# A nanobody against bleomycin resistance protein

This site on bleomycin resistance protein asks a binder to cover exposed hydrophobic side chains while accommodating the acidic groups beside them. Its strands display aromatic rings, and its loops mix nonpolar residues with histidine, glutamate and aspartate. Burying a ring is generally favorable, whereas burying a carboxylate is costly unless hydrogen bonds replace the water it loses.

Target sequence: MSAEEVIPILRVGDAAEAVGWYARLGFVQRWEHRFEPGLPVFTEVARGRVRLYLSEHEGDARPDTLVYLRVADIDAVAAEFGVRVEEAPWGRELELRDPDGNRIRAGEVRD

Starting nanobody: EVQLVESGGGVVQPGGSLRLSCVASRIIFNILGMAWYRQTPGNQRDWLATITMFGSTYYADSVKGRFTVSRDNAKNTVYLQMNSLRPEDTALYYCRDGSGKYWGQGTLVTVSS

Predicted starting complex, target first:
Amino acid sequence: MSAEEVIPILRVGDAAEAVGWYARLGFVQRWEHRFEPGLPVFTEVARGRVRLYLSEHEGDARPDTLVYLRVADIDAVAAEFGVRVEEAPWGRELELRDPDGNRIRAGEVRD
Amino acid sequence: EVQLVESGGGVVQPGGSLRLSCVASRIIFNILGMAWYRQTPGNQRDWLATITMFGSTYYADSVKGRFTVSRDNAKNTVYLQMNSLRPEDTALYYCRDGSGKYWGQGTLVTVSS
């Protein structure tokens, strides 16, 4: 019915902290869910059509997950995080680590 | 429309076991999972256990170690295995969808000597 998509699920220890970090990368929290007070949070953050799930649940995702993100303005990302863009034959890239050790490797969209 | 149907309730002696089932007629939120609650007359429904879509489980302290929640995705069913039952476990047992919007009609468990 709708278009097929892939939504990575990343393990986080504190969803509120992670949401704040991903906001620096342009993601906006869309919703969150907690079964009961004190139980782990599951949440969606999105940047345009790019969606990620962030889960405090132990069994949903393994820590240290790598996600490759194609971005239109890699220089803006580099400036926000204070990191250097690496120049490679296949394109310009950088890598970030979120507070939980997940790796976001960002590559510039090529025209 | 979502329908949740509990079954497996009955009368059992203290120390006994029962296995409850909750069959969902439709998938409302695959990503969120299902939970079990129970209610005695005049009281609010108490949360007992949760199982997420990916199989993570959580338990209220009152039932931890005695109750086990599990799921069979092929049958769209969640189970609650209740062991070492006590008279205070007597209640109407409900399953609830992960969004919290839908409840089953309940299945009665009576634990008496």
């Amino acid at each position: 019915m709708s278009a097929e998509e892939v939504i990575p699920i990343l393990r986080v220890g504190d969803a509120a902290e992670a949401v704040g970090w991903y906001a620096r990368l342009g993601f906006v929290q869309r919703w969150e869910h907690r079964f009961e007070p004190g139980l782990p949070v599951f949440t969606e953050v999105a940047r345009g059509r790019v969606r990620l799930y962030l889960s405090e649940h132990e069994g949903d995702a393994r820590p240290d997950t790598l996600v490759y993100l194609r971005v239109a303005d890699i220089d803006a990302v580099a400036a926000e995080f204070g990191v250097r863009v690496e120049e490679a034959p296949w394109g310009r890239e950088l890598e970030l680590r979120d507070p939980d050790g997940n790796r976001i490797r960002a590559g510039e969209v090529r025209d | 429309e979502v329908q949740l149907v509990e079954s497996g309730g009955g009368v059992v002696q203290p120390g006994g076991s029962l296995r409850l089932s909750c069959v969902a007629s439709r998938i409302i939120f695959n990503i969120l999972g299902m939970a079990w609650y129970r209610q005695t007359p005049g009281n609010q429904r108490d949360w007992l256990a949760t199982i997420t879509m990916f199989g993570s489980t959580y338990y209220a302290d009152s039932v931890k170690g005695r109750f086990t929640v599990s799921r069979d995705n092929a049958k769209n069913t969640v189970y609650l295995q209740m062991n070492s039952l006590r008279p205070e476990d007597t209640a109407l047992y409900y399953c609830r969808d992960g969004s919290g919007k839908y409840w089953g009609q309940g299945t009665l468990v009576t634990v008496s000597s």

Residues are numbered sequentially along each chain, not by an antibody convention. All structures and changes in binding described here came from computation, not experiment.

In the starting model, Ile31, Leu32 and Ala35 of the nanobody's CDR1 lay against the target's aromatic residues, while framework Tyr37 and Trp47 met target Glu36. CDR2 reached from target Phe35, Leu39 and Pro40 across to Ile9 and the loop spanning His57 to Asp60. In CDR3, the backbone of Gly98 hydrogen-bonded to target His33.

## The aromatic face and the CDR2 surface

Trial 1 combined L32F in CDR1 with Y58D in CDR2, and computed binding went down. Binder Leu32 had rested on target Trp31 and His33, while binder Tyr58 had covered target Leu39, Pro40 and His57 and hydrogen-bonded to that histidine. The variant could not be placed reliably. A carboxylate beside leucine and proline was a plausible liability, but the two mutations were not separated.

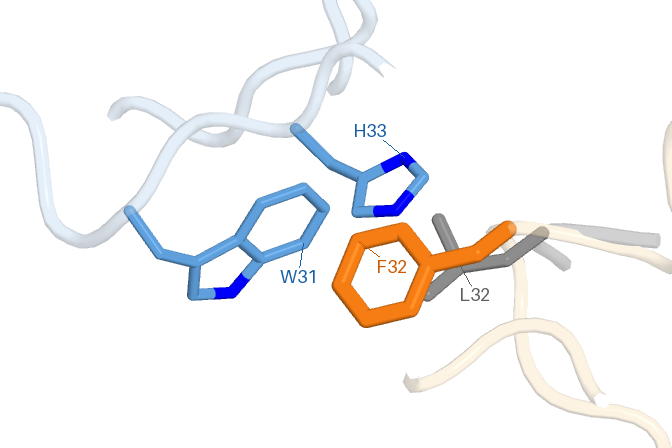
L32F beside target Trp31 and His33, with the old side chain gray, the new one orange and target residues blue. These views use one predicted model apiece and draw its polar contacts as dashes; some don't hold up in repeat predictions, and the text doesn't count them.

Trial 2 made F54R in CDR2 of the starting design, and the modelled interaction got weaker. The binder's phenylalanine had lain against target Ile9 and Asp60. Although arginine might seem a natural partner for the aspartate, no dependable complex emerged, suggesting that nonpolar coverage mattered more here than a possible charge pair.

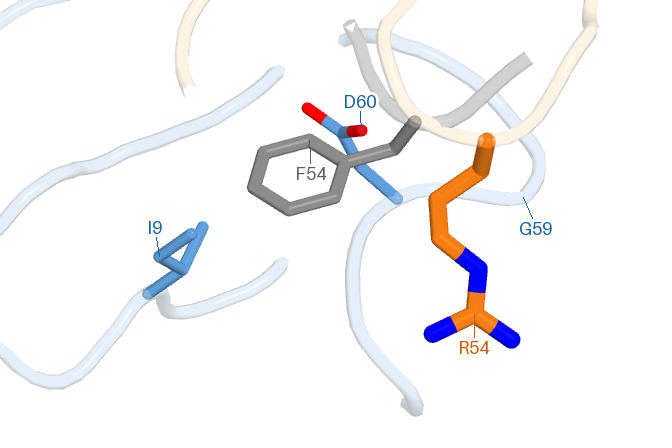
F54R with target Ile9, Gly59 and Asp60.

Trial 3 paired T50L with Y58K, both in CDR2, and computed binding went up. Binder Thr50 had contacted target Phe35, and leucine reached His57 as well. Binder Lys58 stayed against target Leu39 and Pro40 but gave up the tyrosine's contacts with His57. Elsewhere, binder Tyr37 gained packing against target Glu36, and binder Thr52 gained packing and a hydrogen bond with target Asp60. Leucine may have filled the space between the two target rings while lysine's hydrocarbon stem preserved nonpolar coverage. Both mutations were carried forward in the best design so far.

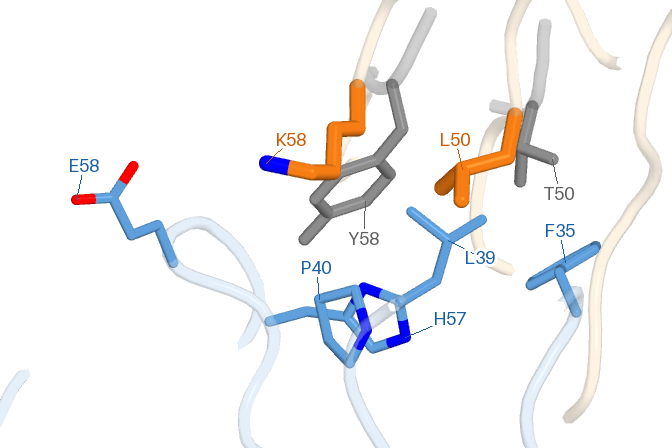
T50L and Y58K among target Phe35, Leu39, Pro40, His57 and Glu58.

## Around target Phe35, Leu39 and Pro40

Trial 4 introduced M34I and A35W in CDR1, and the result was far inferior by the score. Binder Met34 had only grazed target Phe35, whereas binder Ala35 had sat directly against it. The variant had no trustworthy bound structure. An indole probably could not fit where a methyl group had met the ring, though a contribution from M34I remained possible.

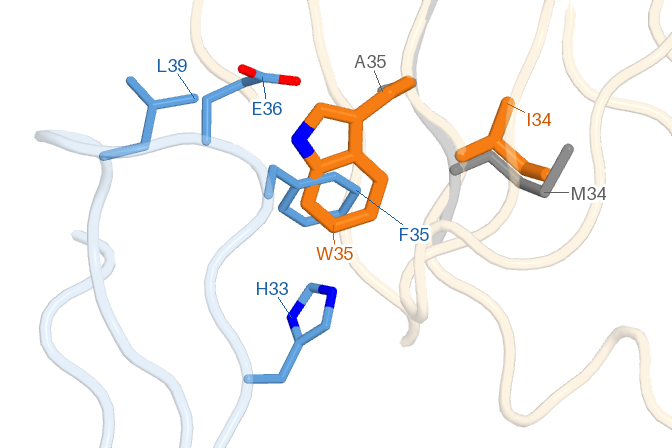
M34I and A35W laid onto the earlier design's pose, with target His33, Phe35, Glu36 and Leu39.

Trial 5 tested L50F alone, giving what was expected to be a weaker binder. Like leucine, the new ring contacted target Phe35 and His57, and it extended to Leu39 and Pro40. However, binder Thr52 lost its packing against target Asp60. The larger side chain may have shifted how CDR2 was seated, so that touching more of the target in one place cost fit in another.

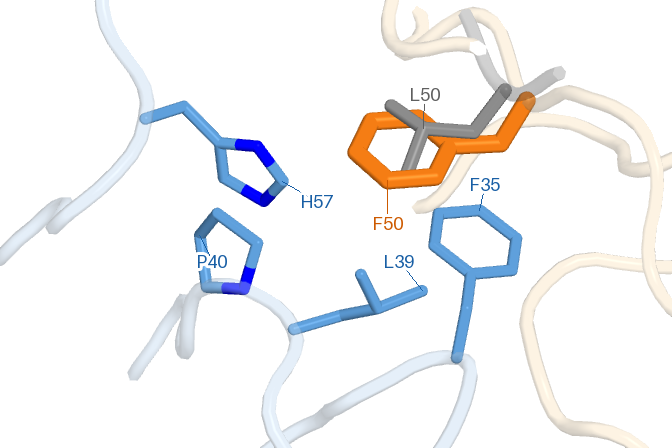
L50F with target Phe35, Leu39, Pro40 and His57.

In trial 6, L50T and S56G in CDR2 lowered computed binding. Threonine kept contact with target Phe35 but no longer reached His57. Binder Ser56 had nestled against target Gly59 and hydrogen-bonded to the backbone of Gly59 and Asp60, as well as to the Asp60 side chain. Glycine offered only a bond from its own backbone to Asp60. Each mutation removed contacts, so either could have contributed.

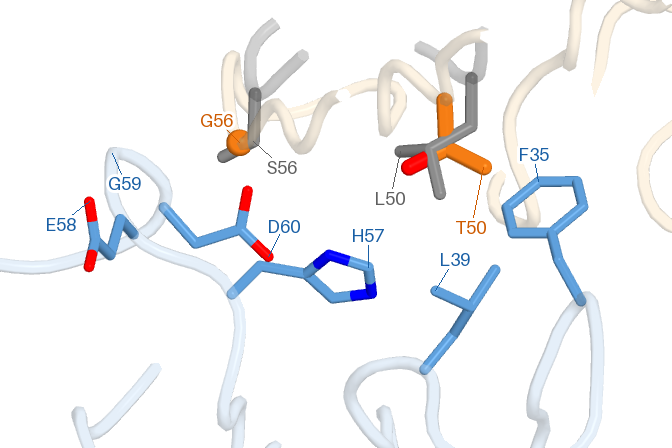
L50T and S56G with target Phe35, Leu39 and His57 through Asp60.

Trial 7 brought together K58F in CDR2 and G98Y in CDR3, and the modelled interaction became much weaker. Binder Lys58 had lain along target Leu39 and Pro40, and the backbone of binder Gly98 had bonded to target His33. The new contacts could not be assigned with confidence. Since position 58 had held an aromatic ring at the start, crowding at the former glycine seemed the likelier cause, though it was not tested alone.

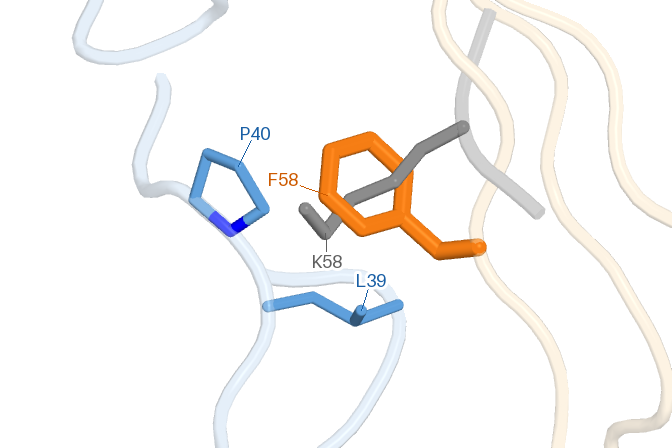
K58F beside target Leu39 and Pro40.

## CDR2 and the target's His57 to Asp60 loop

With S56L in CDR2 and S99I in CDR3, trial 8 was inferior by the score. Binder Ser99 had merely brushed target His33, while binder Ser56 had supplied hydrogen bonds to target Gly59 and Asp60. The prediction did not settle on a reliable arrangement. Leucine has no hydroxyl to offer this polar loop, which could account for the decline.

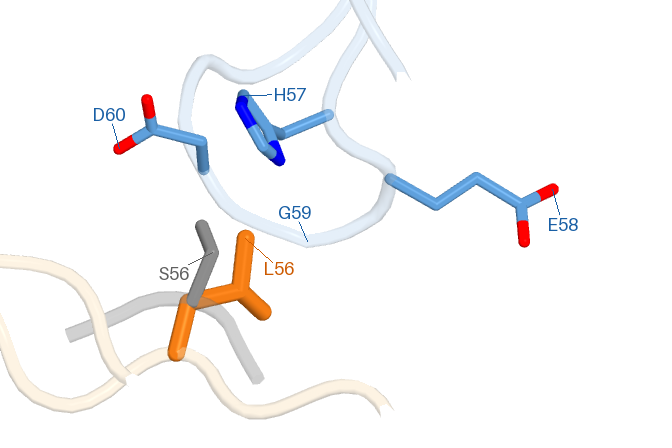
S56L with target His57, Glu58, Gly59 and Asp60.

Trial 9 made L50A and S56Y, and computed binding fell steeply. No convincing complex was available to inspect. Alanine was presumably too short to span target Phe35 and His57 as leucine had. Tyrosine retained a hydroxyl, but at the far end of a bulky ring, probably well beyond the spot from which serine had bonded to target Gly59 and Asp60.

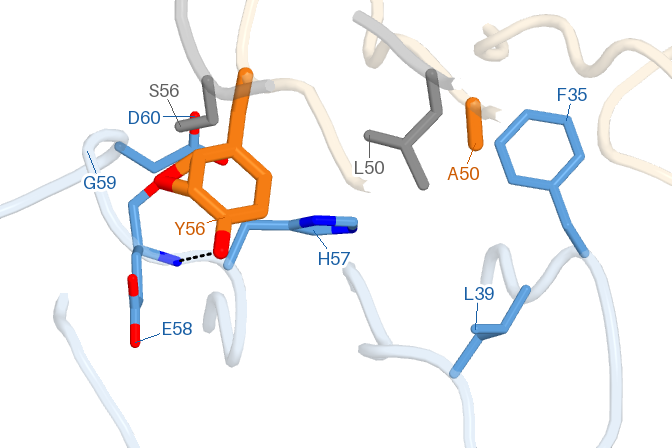
L50A and S56Y with target Phe35, Leu39 and His57 through Asp60.

Trial 10 combined L50Y with F54W, and the modelled interaction weakened. Binder Tyr50 added target Leu39 and Pro40 to leucine's contacts with Phe35 and His57, and hydrogen-bonded to the histidine. Binder Trp54 kept target Ile9 and Asp60 but missed Phe42, which the phenylalanine reached in the best design so far. That loss may have mattered, and the result also fitted the earlier indication that position 50 suited a ring less well than leucine.

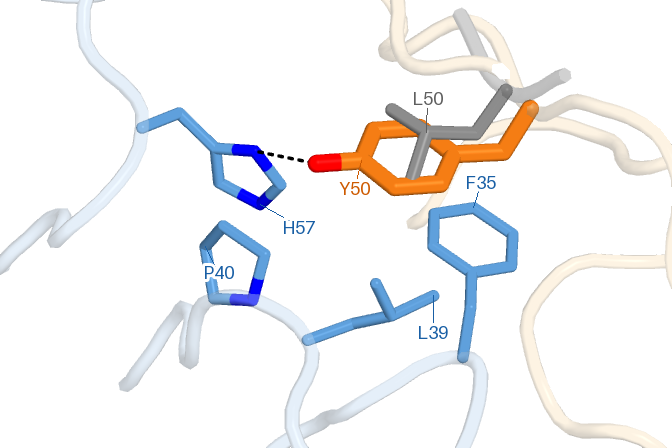
L50Y among target Phe35, Leu39, Pro40 and His57.

The single mutation S56R in trial 11 produced what was expected to be a far weaker binder. It replaced the serine bonded to target Gly59 and Asp60, and left the binding geometry uncertain. Nearby acidic residues were not enough to make a positive charge useful. Taken with the glycine, leucine and tyrosine variants, this suggested that the loop called for a short side chain able to hydrogen-bond at close range.

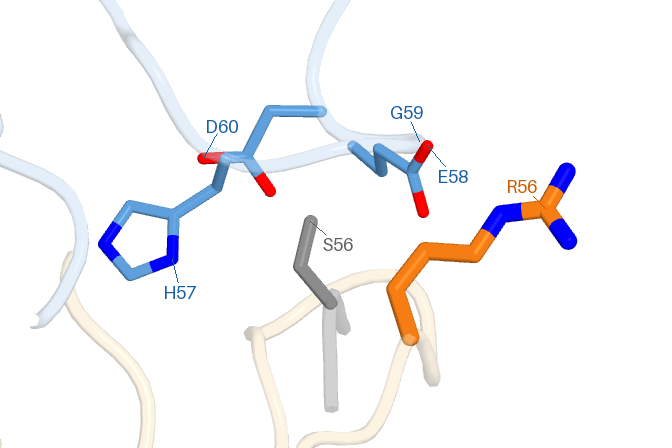
S56R beside target His57, Glu58, Gly59 and Asp60.

## CDR1 and the target's aromatic strands

Trial 12 applied L32F by itself, and the modelled interaction got stronger. Phenylalanine retained leucine's contacts with target Trp31 and His33 and also reached Phe42. A broad, flat ring probably complemented this aromatic cluster better, and the mutation was kept. The result pointed to Y58D as the liability in trial 1, although the two trials began from different designs.

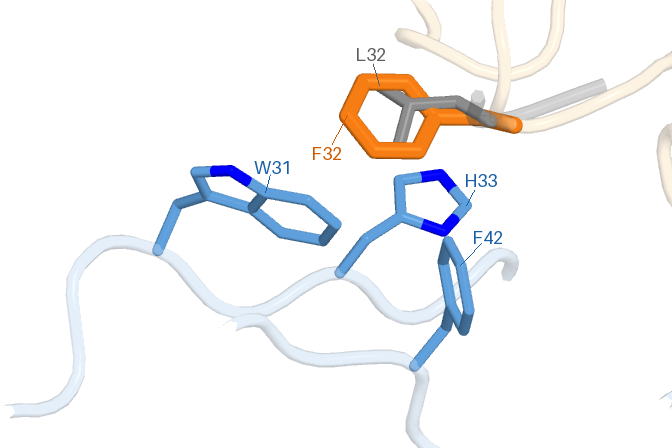
L32F with target Trp31, His33 and Phe42.

Trial 13 made F29S in CDR1 and M53R in CDR2, and the design was superior by the score. Neither position had a consistent contact with the target before or after, so the contacts did not explain the gain. Both mutations joined T50L, Y58K and L32F in the best design so far. In its model, binder Phe32 lay against target Trp31 and His33 without a steady contact to Phe42.

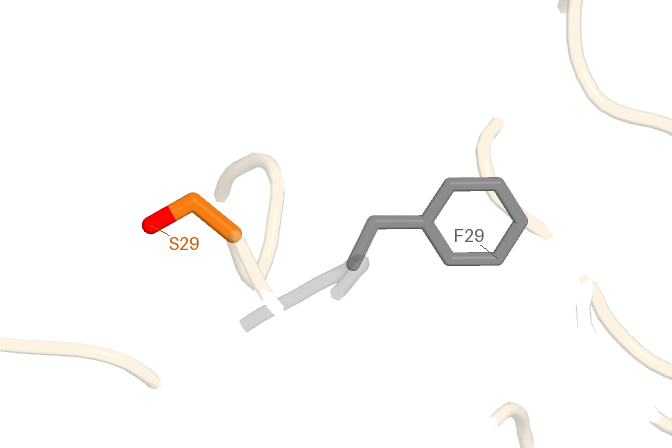
F29S with the old binder laid onto the new pose and no target residue near enough to draw.

In trial 14, the CDR1 mutations F32S and G33R sent computed binding sharply down. Serine removed the ring that had covered target Trp31 and His33, while arginine put a long, charged chain where binder Gly33 had lightly touched target Phe35. No reliable placement was found. Lost hydrophobic contact and added crowding were both reasonable explanations.

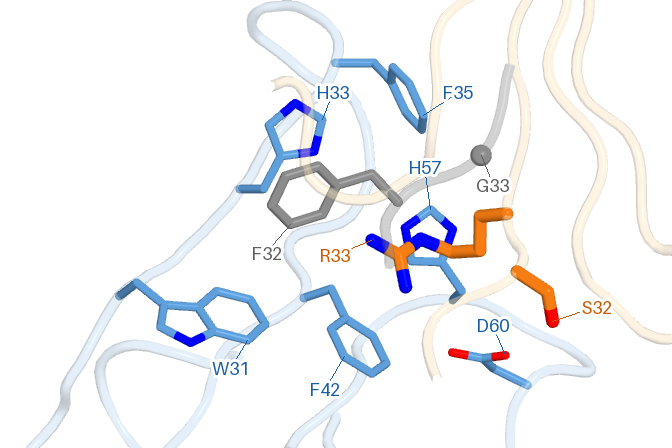
F32S and G33R with target Trp31, His33, Phe35, Phe42, His57 and Asp60.

Trial 15 paired I31L with G33R and was far inferior by the score. Binder Ile31 had contacted target Trp31, Phe42 and Tyr53, but leucine kept only Trp31. Binder Arg33 pressed against target Phe35 and Phe42, and binder Arg96 gained packing against Phe35 and a hydrogen bond to its backbone. Meanwhile, binder Phe32 lost target Trp31 and His33, and binder Phe54 lost target Phe42. The new arginine may have wedged these surfaces apart, although its effect was not isolated.

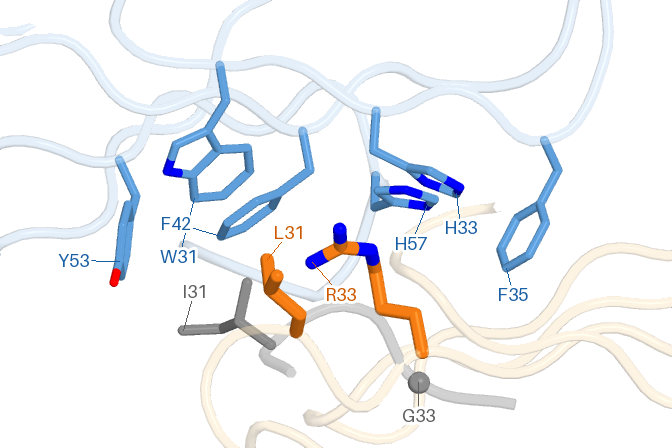
I31L and G33R with target Trp31, His33, Phe35, Phe42, Tyr53 and His57.

Trial 16 introduced I31V in CDR1 and I51L in CDR2, and the variant was expected to bind more weakly. Valine, a carbon smaller than isoleucine, held on to target Trp31 but lost Phe42 and Tyr53. Binder position 51 only skimmed target Phe35 with either side chain, making the change at position 31 the more likely cause.

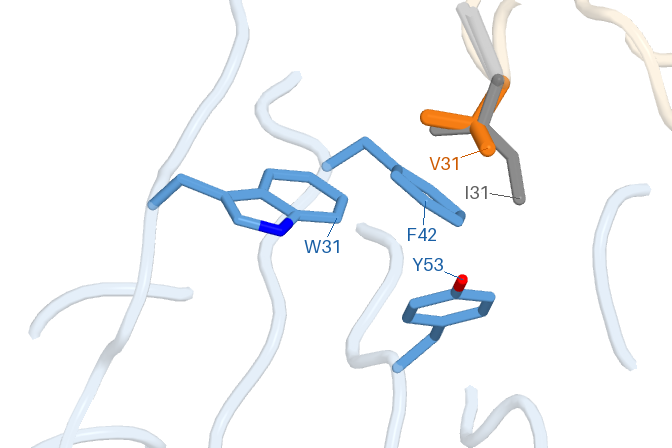
I31V beside target Trp31, Phe42 and Tyr53.

With I31P alone in trial 17, computed binding went down. Proline made no lasting contact with the target, forfeiting isoleucine's packing against Trp31, Phe42 and Tyr53. Binder Ser56 gained a hydrogen bond to the backbone of target Glu58, which apparently did not compensate. Proline's constrained backbone may also have reshaped CDR1.

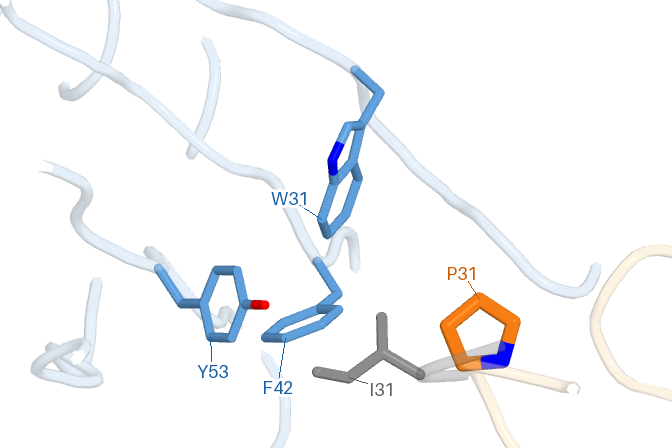
I31P with target Trp31, Phe42 and Tyr53.

## Nonpolar contacts across CDR1 and CDR2

Trial 18 restored two starting residues through F32L and L50T, and the modelled interaction grew much weaker. Binder Phe32 had covered target Trp31 and His33, and binder Leu50 had bridged target Phe35 and His57. The variant yielded no dependable structure. The decline was consistent with the earlier gains involving these positions, but could not be apportioned between them.

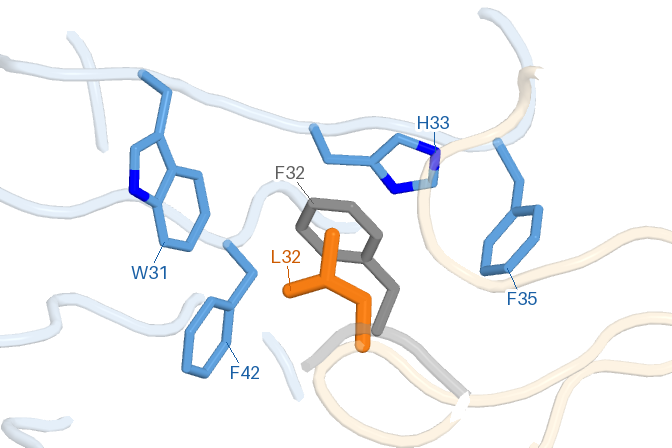
F32L with target Trp31, His33, Phe35 and Phe42.

Trial 19 combined L50F and K58F, and computed binding dropped by a wide margin. Binder Leu50 had met target Phe35 and His57, and binder Lys58 had met target Leu39 and Pro40. Where the new rings sat was uncertain. Because phenylalanine at position 50 had reached Leu39 and Pro40 in trial 5, the two may have competed for the same patch.

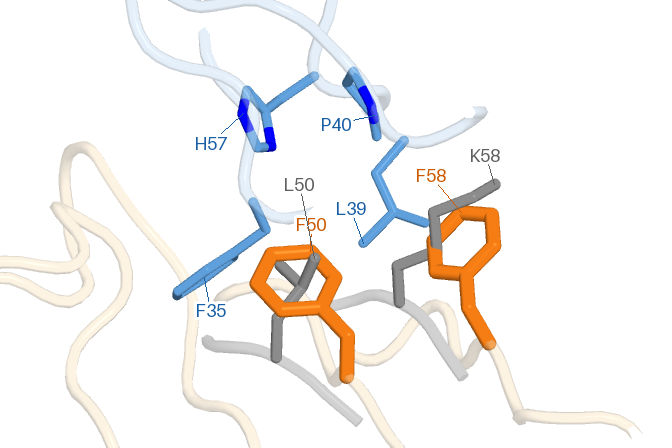
L50F and K58F with target Phe35, Leu39, Pro40 and His57.

## The interface as a whole

The best design overall came from trial 13 and carried F29S, L32F, T50L, M53R and Y58K. It was expected to be a far stronger binder than the starting nanobody, and its interface was predicted with confidence.

Final nanobody: EVQLVESGGGVVQPGGSLRLSCVASRIISNIFGMAWYRQTPGNQRDWLALITRFGSTKYADSVKGRFTVSRDNAKNTVYLQMNSLRPEDTALYYCRDGSGKYWGQGTLVTVSS

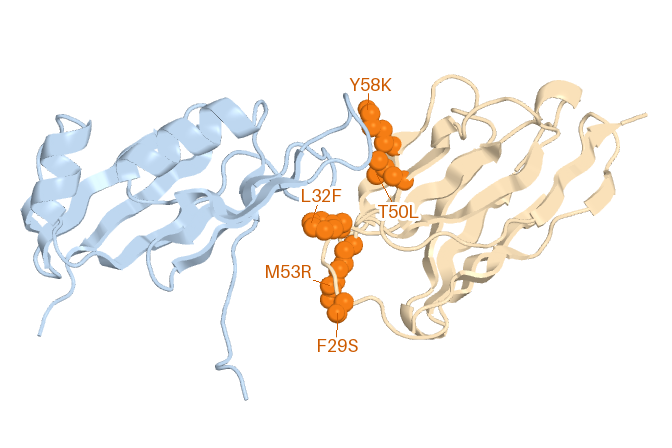
The final complex, with the target pale blue, the binder pale orange and side chains that differ from the start as orange spheres.

The predictions favored closely fitted hydrophobic side chains over the target's rings. These were isoleucine at binder position 31 against target Trp31, Phe42 and Tyr53, phenylalanine at 32 against Trp31 and His33, leucine at 50 against Phe35 and His57, and phenylalanine at 54 against Ile9 and Phe42. Binder Lys58 covered target Leu39 and Pro40, but like binder Ser29 and Arg53, it arrived in a pair and its individual value stayed unknown.

At the acidic loops, the favored design used the short hydroxyl side chains of binder Thr52 and Ser56 to engage target Asp60. Target Glu36 received a hydrogen bond from binder Tyr37, packing from Trp47 and a salt bridge from Arg96. Of these polar-site residues, only Ser56 was varied.

The predictions also leaned toward keeping binder Gly33, Ala35 and Gly98 small, though that evidence came from paired mutations. They argued against rings at position 50, against replacing Ile31 even with a close relative, and against placing arginine at 54 or 56 simply because the neighboring target surface is acidic.